The target is an ABM domain-containing protein.

Target sequence: MIARIWKGRTKPEHFEEYSQFMRDRAIPDYKSTEGFVKLTFLRRRDEDFAYFELITFWQNMEVIKNFAGDDHDKAKYYPEDKKYLIDFPKEVRHFEVFANERLD

Starting nanobody, numbered sequentially along the chain: QLQLVESGGGLVQPGGSLRLSCEASGFTVSTNDMYWYRQAPGKQRELVAFIGRGGYINYADSVKGRFTISRDNAKNTVYLQMNSLRPEDTAIYYCVTAELRGSDLVEYWGKGTPVTVSS

The predicted pose of the binder on its target:
């Protein structure tokens, strides 16, 4: 199982609106994708920025290449991201999940 | 170079149908989010439909049940099937995607294909 991690930031006043945009646009698209396993989307805010870390989990690198193309480390953006994001990180990181524990 | 070329627009009577095509070159439609926008005279551009790279599809409320977005990955083409057309559907229709170029998110728009719905 592979984790794909994207990090981004908005102005603090966009904290809720960008979260809602991701619920309405991004999350359904991931859930529709073959080989997608689960996601964990994280947020925090201070006086300067709202910070987002989007962790998607995938069966293997082959399904990520089908989703993201041959240049699979390149970050992908929606046109609407221009309204919210302060900058556009060029790459995402992929990690092998070597432990995935639950209490029950 | 990234290009989007729309076709299939024209003059049609109310209740008629048209199929718009958007042929892409320089990128792959199956791994990118693809959008149809329209702009009526004197109005702002509005989203009509999109197909996400994961296959998620969404429509503007004004076109739900009448318009269908699809793609043919072998032809690198996105379609908009427009049925039960109304005069308020009159607009220039644009195919759109976004790509990160350097540090900038660049929107790529086709030249547009005009659709006129008139008696």
């Amino acid at each position: 199982m592979i984790a794909r991690i994207w990090k981004g930031r908005t102005k603090p006043e966009h904290f809720e609106e960008y979260s809602q945009f991701m619920r309405d646009r991004a999350i359904p698209d991931y859930k529709s994708t073959e080989g997608f396993v689960k996601l964990t989307f994280l947020r925090r805010r201070d006086e300067d920025f709202a910070y987002f870390e989007l962790i998607t989990f995938w069966q293997n690198m082959e399904v990520i290449k089908n989703f993201a193309g041959d240049d699979h480390d390149k970050a992908k953006y929606y046109p609407e991201d221009k309204k919210y994001l302060i900058d556009f990180p060029k790459e995402v990181r992929h990690f092998e999940v070597f432990a995935n524990e639950r209490l029950d | 170079q990234l290009q989007l070329v729309e076709s299939g627009g024209g003059l049609v009577q109310p209740g008629g149908s048209l199929r718009l095509s958007c042929e892409a070159s320089g990128f792959t439609v199956s791994t990118n989010d693809m959008y149809w926008y329209r702009q009526a005279p004197g109005k702002q551009r509005e989203l009509v439909a999109f197909i996400g790279r994961g296959g998620y599809i969404n429509y503007a409320d004004s076109v739900k049940g009448r318009f269908t977005i699809s793609r043919d990955n072998a032809k690198n083409t996105v379609y908009l099937q427009m049925n039960s057309l109304r005069p308020e559907d009159t607009a220039i229709y644009y195919c759109v995607t976004a790509e990160l170029r350097g540090s900038d998110l660049v929107e790529y728009w086709g030249k547009g294909t005009p659709v006129t719905v008139s008696s």

Every structure and effect on binding described here is a computed prediction, not a measurement.

## Round 1: L105->R

Q: Would L105->R be expected to raise or lower the starting nanobody's binding to the target?

A: Lower it sharply, the prediction says. In the binder's CDR3, L105 rests against target Y77, K82 and F88, and its backbone hydrogen-bonds to K82. With arginine, the binder has no reliable placement. A positive charge probably suits neither the aromatic rings nor the neighboring lysine. The starting design remains the template, the best design so far, on which each edit is made.

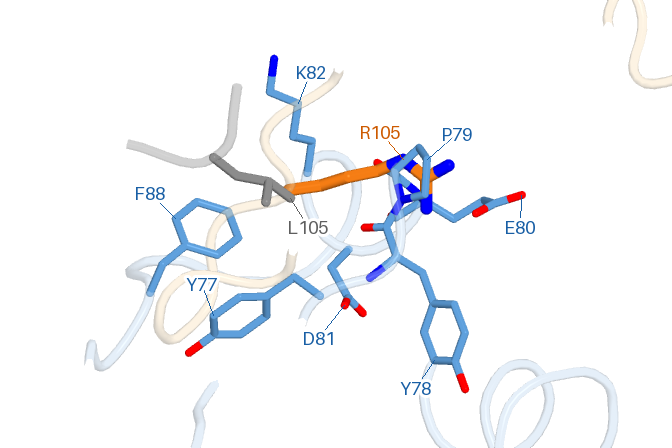
L105->R laid onto the template's pose, with the old side chain gray, the new one orange and target residues, including Y77, K82 and F88, blue. These views use one predicted model apiece and draw its polar contacts as dashes; the discussion ignores those that don't recur across predictions.

## Round 2: G54->I

Q: Is G54->I predicted to make this binder stickier to the target?

A: No, it is predicted to be less sticky, so glycine stays. The backbone of G54, in CDR2, hydrogen-bonds to target D29, whereas the variant cannot be docked with confidence. Glycine takes little room and permits backbone angles that a branched residue resists, and either property could matter here.

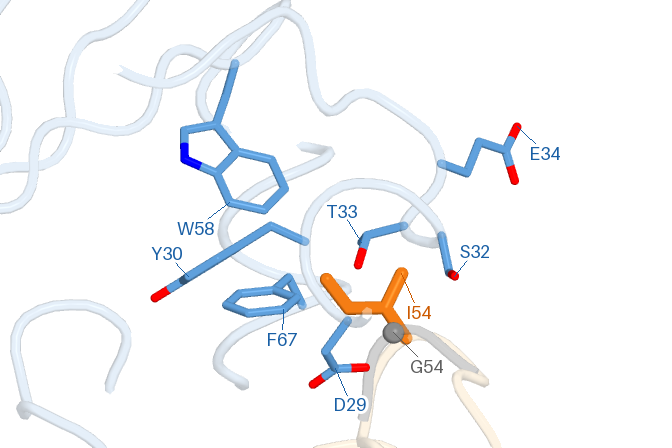
G54->I overlaid on the template's pose, near target D29, S32, T33 and F67.

## Round 3: L105->I

Q: Could you assess whether L105->I gives a better or a worse predicted binder?

A: Neither; the modelled binding stays comparable. Isoleucine preserves leucine's contacts with target Y77, K82 and F88 and the backbone hydrogen bond to K82, while also reaching D81. This patch seems to accept either branching pattern in a nonpolar side chain of this size. The template keeps leucine.

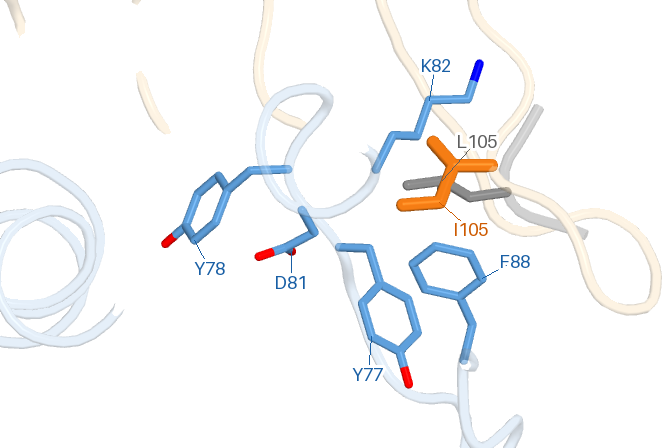
L105->I among target Y77, D81, K82 and F88.

## Round 4: T31->I

Q: Should I expect T31->I to leave binding intact, or change it?

A: Expect it to stay intact. Both residues at this CDR1 position lie against target F67, A68 and G69. The I31 backbone gains a hydrogen bond to target K76, and binder Y35 gains one to target E80, but binder L100 loses its backbone bond to target K74. These changes may roughly cancel, and threonine stays.

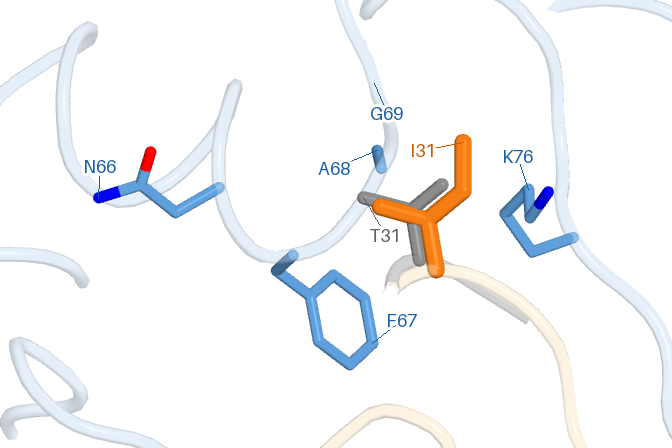
T31->I beside target F67, A68, G69 and K76.

## Round 5: E107->D

Q: Relative to the template, would E107->D be expected to raise or lower binding?

A: Neither; predicted binding is about unchanged. E107, in CDR3, leans on target P79. The shorter aspartate gives up that contact and forms a salt bridge with target K82, apparently an even trade that preserves the negative charge. The template retains glutamate.

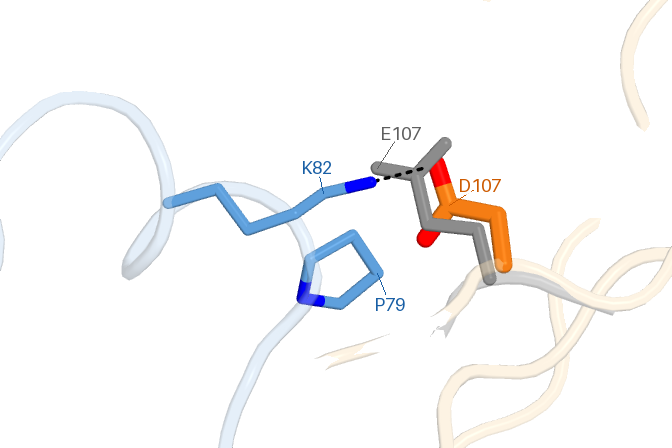
E107->D with target P79 and K82.

## Round 6: L105->Y

Q: Does L105->Y make the modelled binder stickier?

A: No, it is modelled as less sticky and is set aside. Leucine's fit against target Y77, K82 and F88 gives way to an uncertain binding position. Although aromatic rings often pair well, tyrosine is larger, flatter and polar at its tip. Together with the arginine and isoleucine results, this suggests a preference for a compact aliphatic side chain.

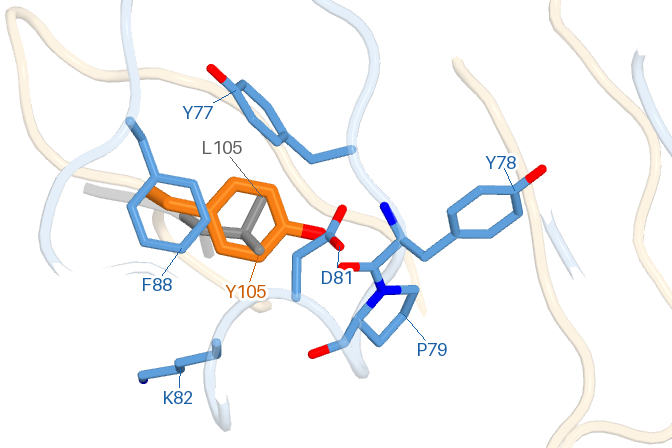
L105->Y near target Y77, K82 and F88.

## Round 7: Y56->H

Q: Could I trouble you to assess whether Y56->H makes a better or a worse predicted binder?

A: A better one, by the prediction, and it becomes the template. Y56, in CDR2, lies against target P28 and D29. Histidine instead hydrogen-bonds to the D29 backbone, and both touches and hydrogen-bonds to target S32 and T33. Its smaller ring, with nitrogens that can donate or accept hydrogen bonds, plausibly suits this polar end of a helix.

The binder also shifts, which may contribute. Its D33 now forms a salt bridge with target K76, and its Y35 settles against target R25. Meanwhile, binder T31 leaves target A68 and G69, and binder N32 loses its hydrogen bond to target K76.

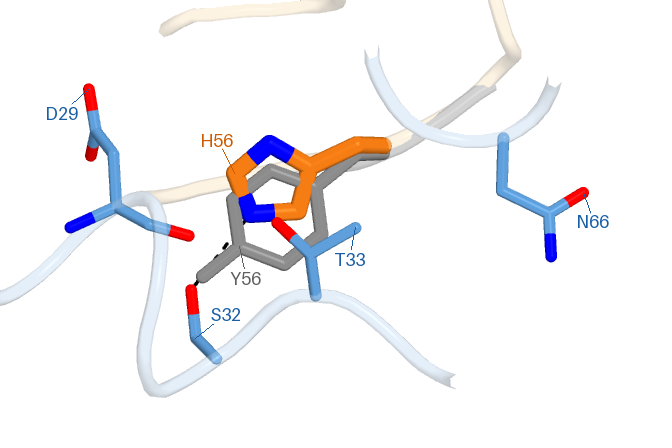
Y56->H near target D29, S32 and T33, with the old binder laid onto the new pose.

## Round 8: N58->G

Q: Should I expect binding to hold steady or to change with N58->G?

A: Expect a large change for the worse. N58, in CDR2, hydrogen-bonds to target D29, while glycine makes no lasting contact. Binder H56 also loses its hydrogen bonds to target S32 and the D29 backbone. The side chain at 58 therefore seems to steady its neighbor as well as hold the target, and asparagine stays.

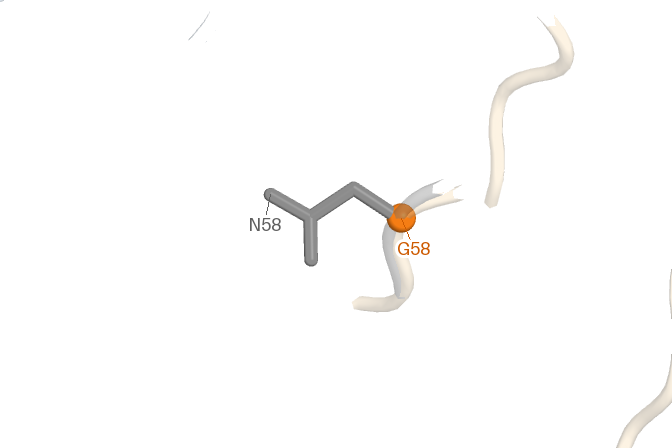
N58->G with the old binder laid onto the new pose and no target residue near enough to draw.

## Round 9: E107->R

Q: Compared with the template, should E107->R raise or lower predicted binding?

A: It lowers predicted binding greatly, and the edit is dropped. Glutamate touches target P79, but the arginine variant finds no dependable position on the target. Since aspartate is tolerated here and pairs with target K82, repulsion from that lysine is a reasonable guess, though arginine's bulk could also matter.

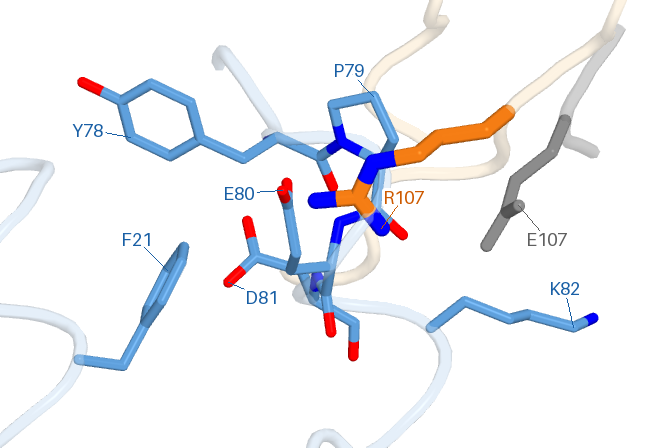
E107->R overlaid on the template's pose, near target P79, E80, D81 and K82.

## Round 10: G54->L

Q: Is the binder expected to be stickier with G54->L?

A: No, it is computed to be far less sticky. In the current template, G54 just grazes target K65, N66, F67 and G69; with leucine, no trustworthy complex emerges. Both bulky replacements do harm, which suggests that this part of CDR2 needs glycine's small size or flexibility. Glycine is kept.

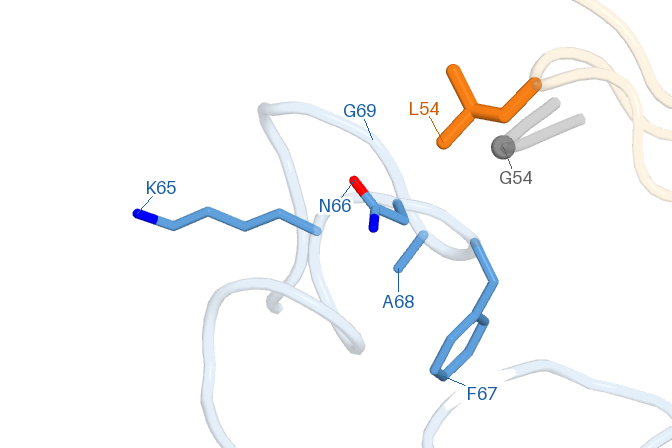
G54->L beside target K65, N66, F67 and G69.

## Round 11: A98->V

Q: Would you judge the predicted binder better or worse after A98->V?

A: Neither; the prediction is comparable, so alanine stays. A98, in CDR3, sits against target P79, and the larger valine reaches Y78 too. Binder Y35 gains a hydrogen bond to the target's Y77 backbone but stops resting on R25, and binder H56 loses its bond to target S32. There seems to be room for valine, with no net reward for filling it.

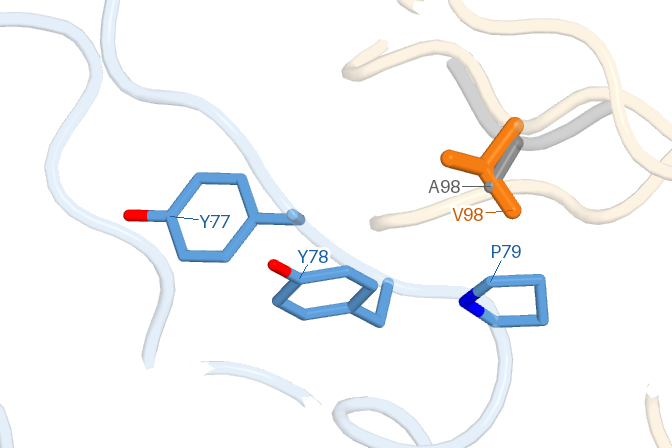
A98->V with target Y77, Y78 and P79.

## Round 12: H56->F

Q: Should I expect H56->F to preserve binding, or change it?

A: Expect a change for the worse. Phenylalanine cannot make histidine's hydrogen bonds to target S32, T33 and the D29 backbone, and lies against P28 and D29, as tyrosine does in the starting design. The binder shifts, taking its D33 out of the salt bridge with target K76 and close to the like-charged target D29. A ring alone appears insufficient, and histidine stays.

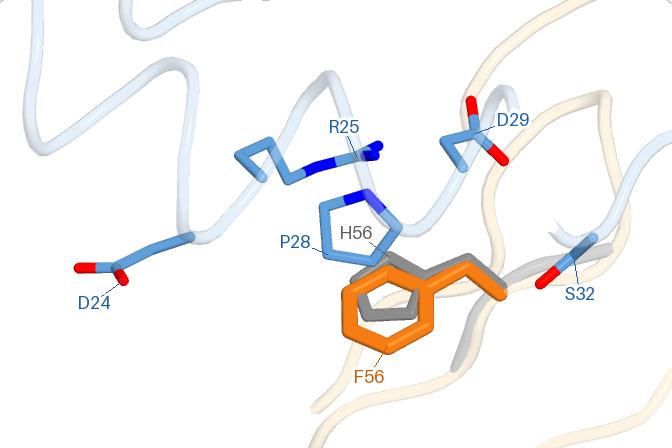
H56->F near target P28, D29 and S32, with the old binder laid onto the new pose.

## Round 13: D33->K

Q: Would D33->K be expected to raise or lower binding relative to the template?

A: Neither; computed binding stays about level. Reversing this CDR1 charge removes the salt bridge with target K76, but the binder shifts, and lysine hydrogen-bonds to the K76 backbone and lies against target Y78. Binder T31 gains contact with target F67, A68 and G69. In exchange, binder Y35 loses its packing against target R25 and Y78, and binder Y37 its hydrogen bond to R25. The rearrangement may make up for the lost salt bridge. Aspartate stays.

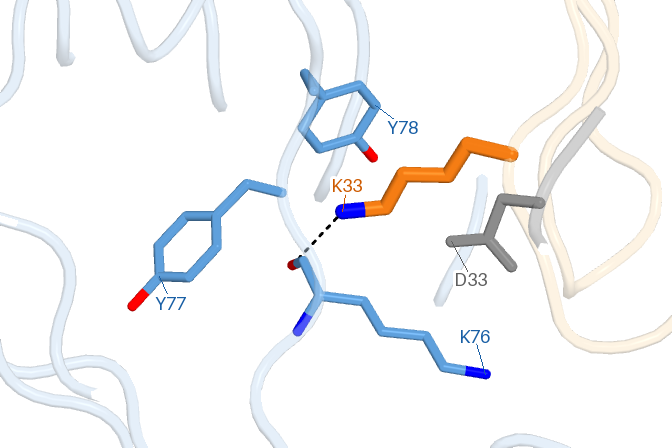
D33->K beside target K76, Y77 and Y78.

## Round 14: R53->I

Q: Does R53->I make this binder stickier in the prediction?

A: Yes, it is predicted to be stickier, and it becomes the template. R53, in CDR2, rests on target A68 and G69, whereas isoleucine only brushes these and nearby N66, F67 and K76. Binder G54 gains a backbone-to-backbone hydrogen bond with target N66, so a shorter, uncharged neighbor may help the loop settle.

The contacts do not fully explain the gain, however. Binder D33 loses its packing against target K76, and binder H56 loses its hydrogen bonds to target S32 and the D29 backbone.

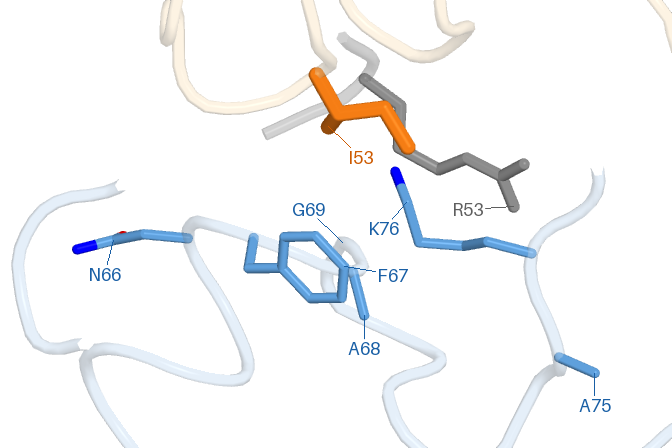
R53->I near target N66, F67, A68, G69 and K76.

## Round 15: I53->S

Q: Could you assess whether I53->S makes the modelled binder better or worse?

A: Worse, as modelled, so isoleucine stays. Serine replaces isoleucine's light contacts with a hydrogen bond to target K76. However, binder G54 loses its backbone bond to target N66, and binder F50 comes away from target D29. Position 53 may matter more for how it seats the loop than for its own bonds.

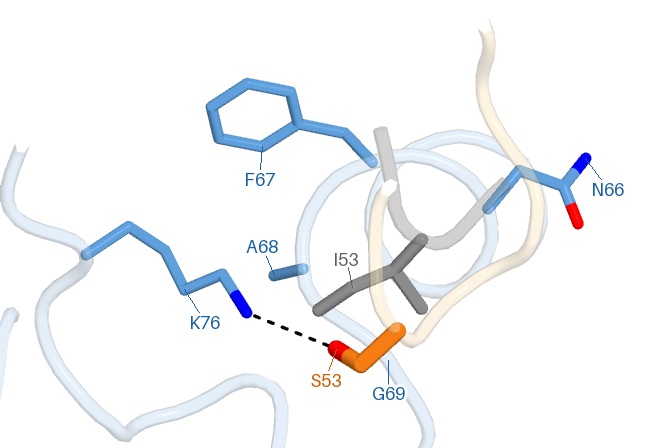
I53->S with target N66, A68, G69 and K76.

## Round 16: H56->F

Q: With I53 now in the template, should I expect H56->F to leave binding intact, or change it?

A: Expect it to change for the worse again. Here histidine simply rests against target T33, while phenylalanine only skims D29, S32 and T33. Even without its earlier hydrogen bonds, the smaller, polar ring seems to fit this surface better, and it is retained.

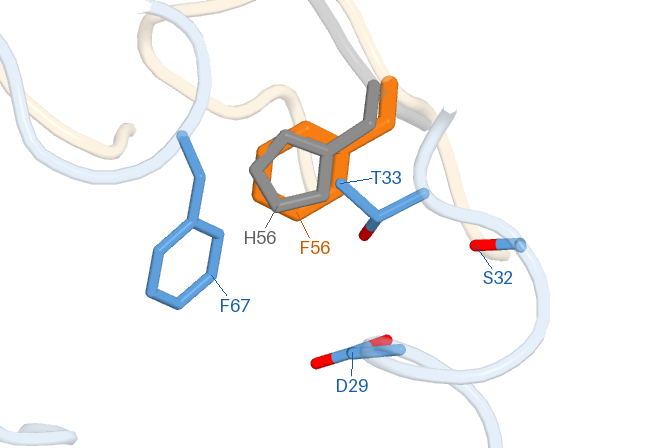
H56->F beside target D29, S32 and T33.

## Round 17: S103->D

Q: Is S103->D expected to raise or lower the template's binding?

A: Neither; predicted binding is much the same. S103, in CDR3, makes only glancing contact with target F88 and K90. Aspartate forms a salt bridge with K90, but the cost of drawing both charges away from water may offset the attraction. The edit is not carried forward.

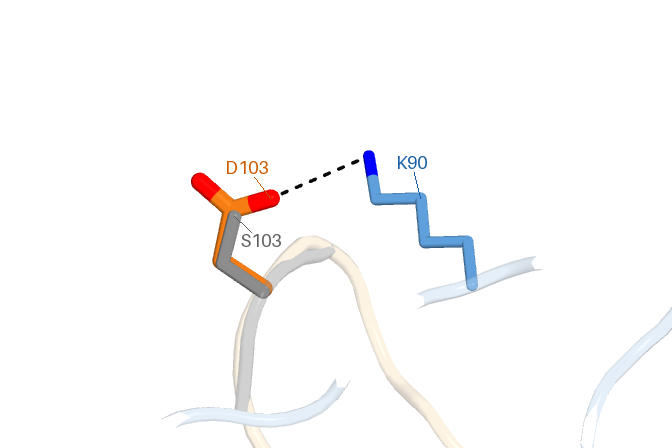
S103->D with target K90.

## Round 18: N58->R

Q: Is N58->R predicted to make this binder stickier?

A: Yes, it is computed to be stickier, and the edit is kept. Asparagine's hydrogen bond to target D29 gives way to a salt bridge, and the long arginine side chain lies along target P28 and D29. Binder H56 gains hydrogen bonds to target S32 and the backbones of D29 and S32, although binder F50 loses contact with D29. As the glycine result also suggests, a firm hold at 58 seems to support H56.

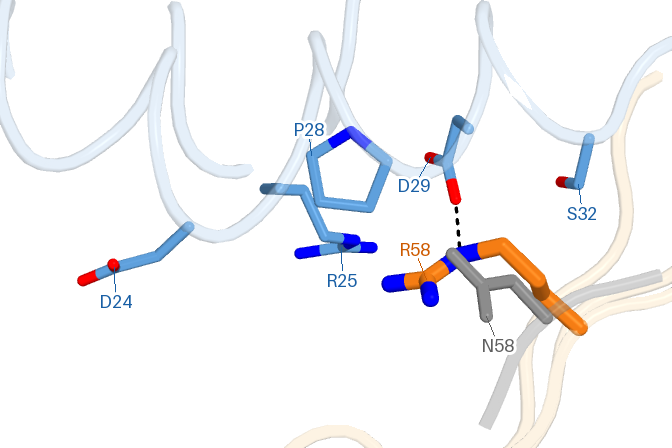
N58->R near target R25, P28, D29 and S32.

## What the predictions favor

The best design carries Y56->H + R53->I + N58->R, all in CDR2. It is predicted to bind far better than the starting nanobody, and its interface is modelled with confidence.

Final sequence: QLQLVESGGGLVQPGGSLRLSCEASGFTVSTNDMYWYRQAPGKQRELVAFIGIGGHIRYADSVKGRFTISRDNAKNTVYLQMNSLRPEDTAIYYCVTAELRGSDLVEYWGKGTPVTVSS

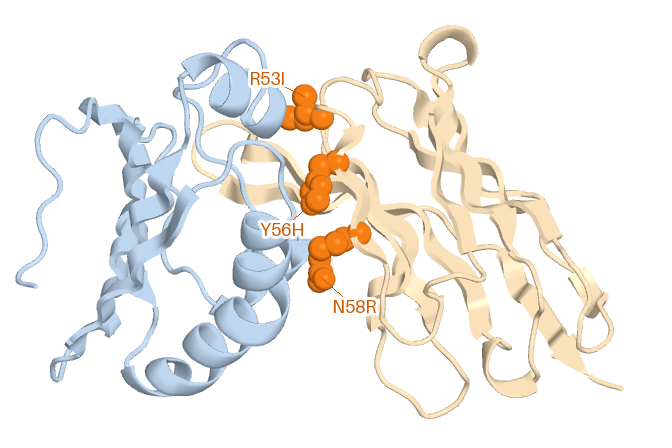
The whole final complex, with the target pale blue, the binder pale orange and the side chains from Y56->H + R53->I + N58->R as orange spheres.

In the binder's CDR2, the predictions favor arginine at 58 to pair with target D29, and histidine at 56 to hydrogen-bond around target S32 and T33. They prefer isoleucine at 53, which in the final complex rests on target A68 and G69, and glycine at 54, whose backbone meets that of target N66.

In CDR3, they favor leucine or isoleucine at 105 against target Y77, K82 and F88, and an acidic residue at 107. Binder L100 shares the aromatic patch, binder D104 pairs with target K82, and a small nonpolar residue at 98 covers target P79. Elsewhere, binder Y35 and Y37 engage target R25 and the stretch from Y78 to E80. The edits tried at binder positions 31, 33 and 103 make little predicted difference, so a new hydrogen bond or salt bridge is not enough in itself.

The predictions argue against bulky residues at binder position 54, arginine or serine at 53, phenylalanine or tyrosine at 56, glycine at 58, arginine or tyrosine at 105, and arginine at 107.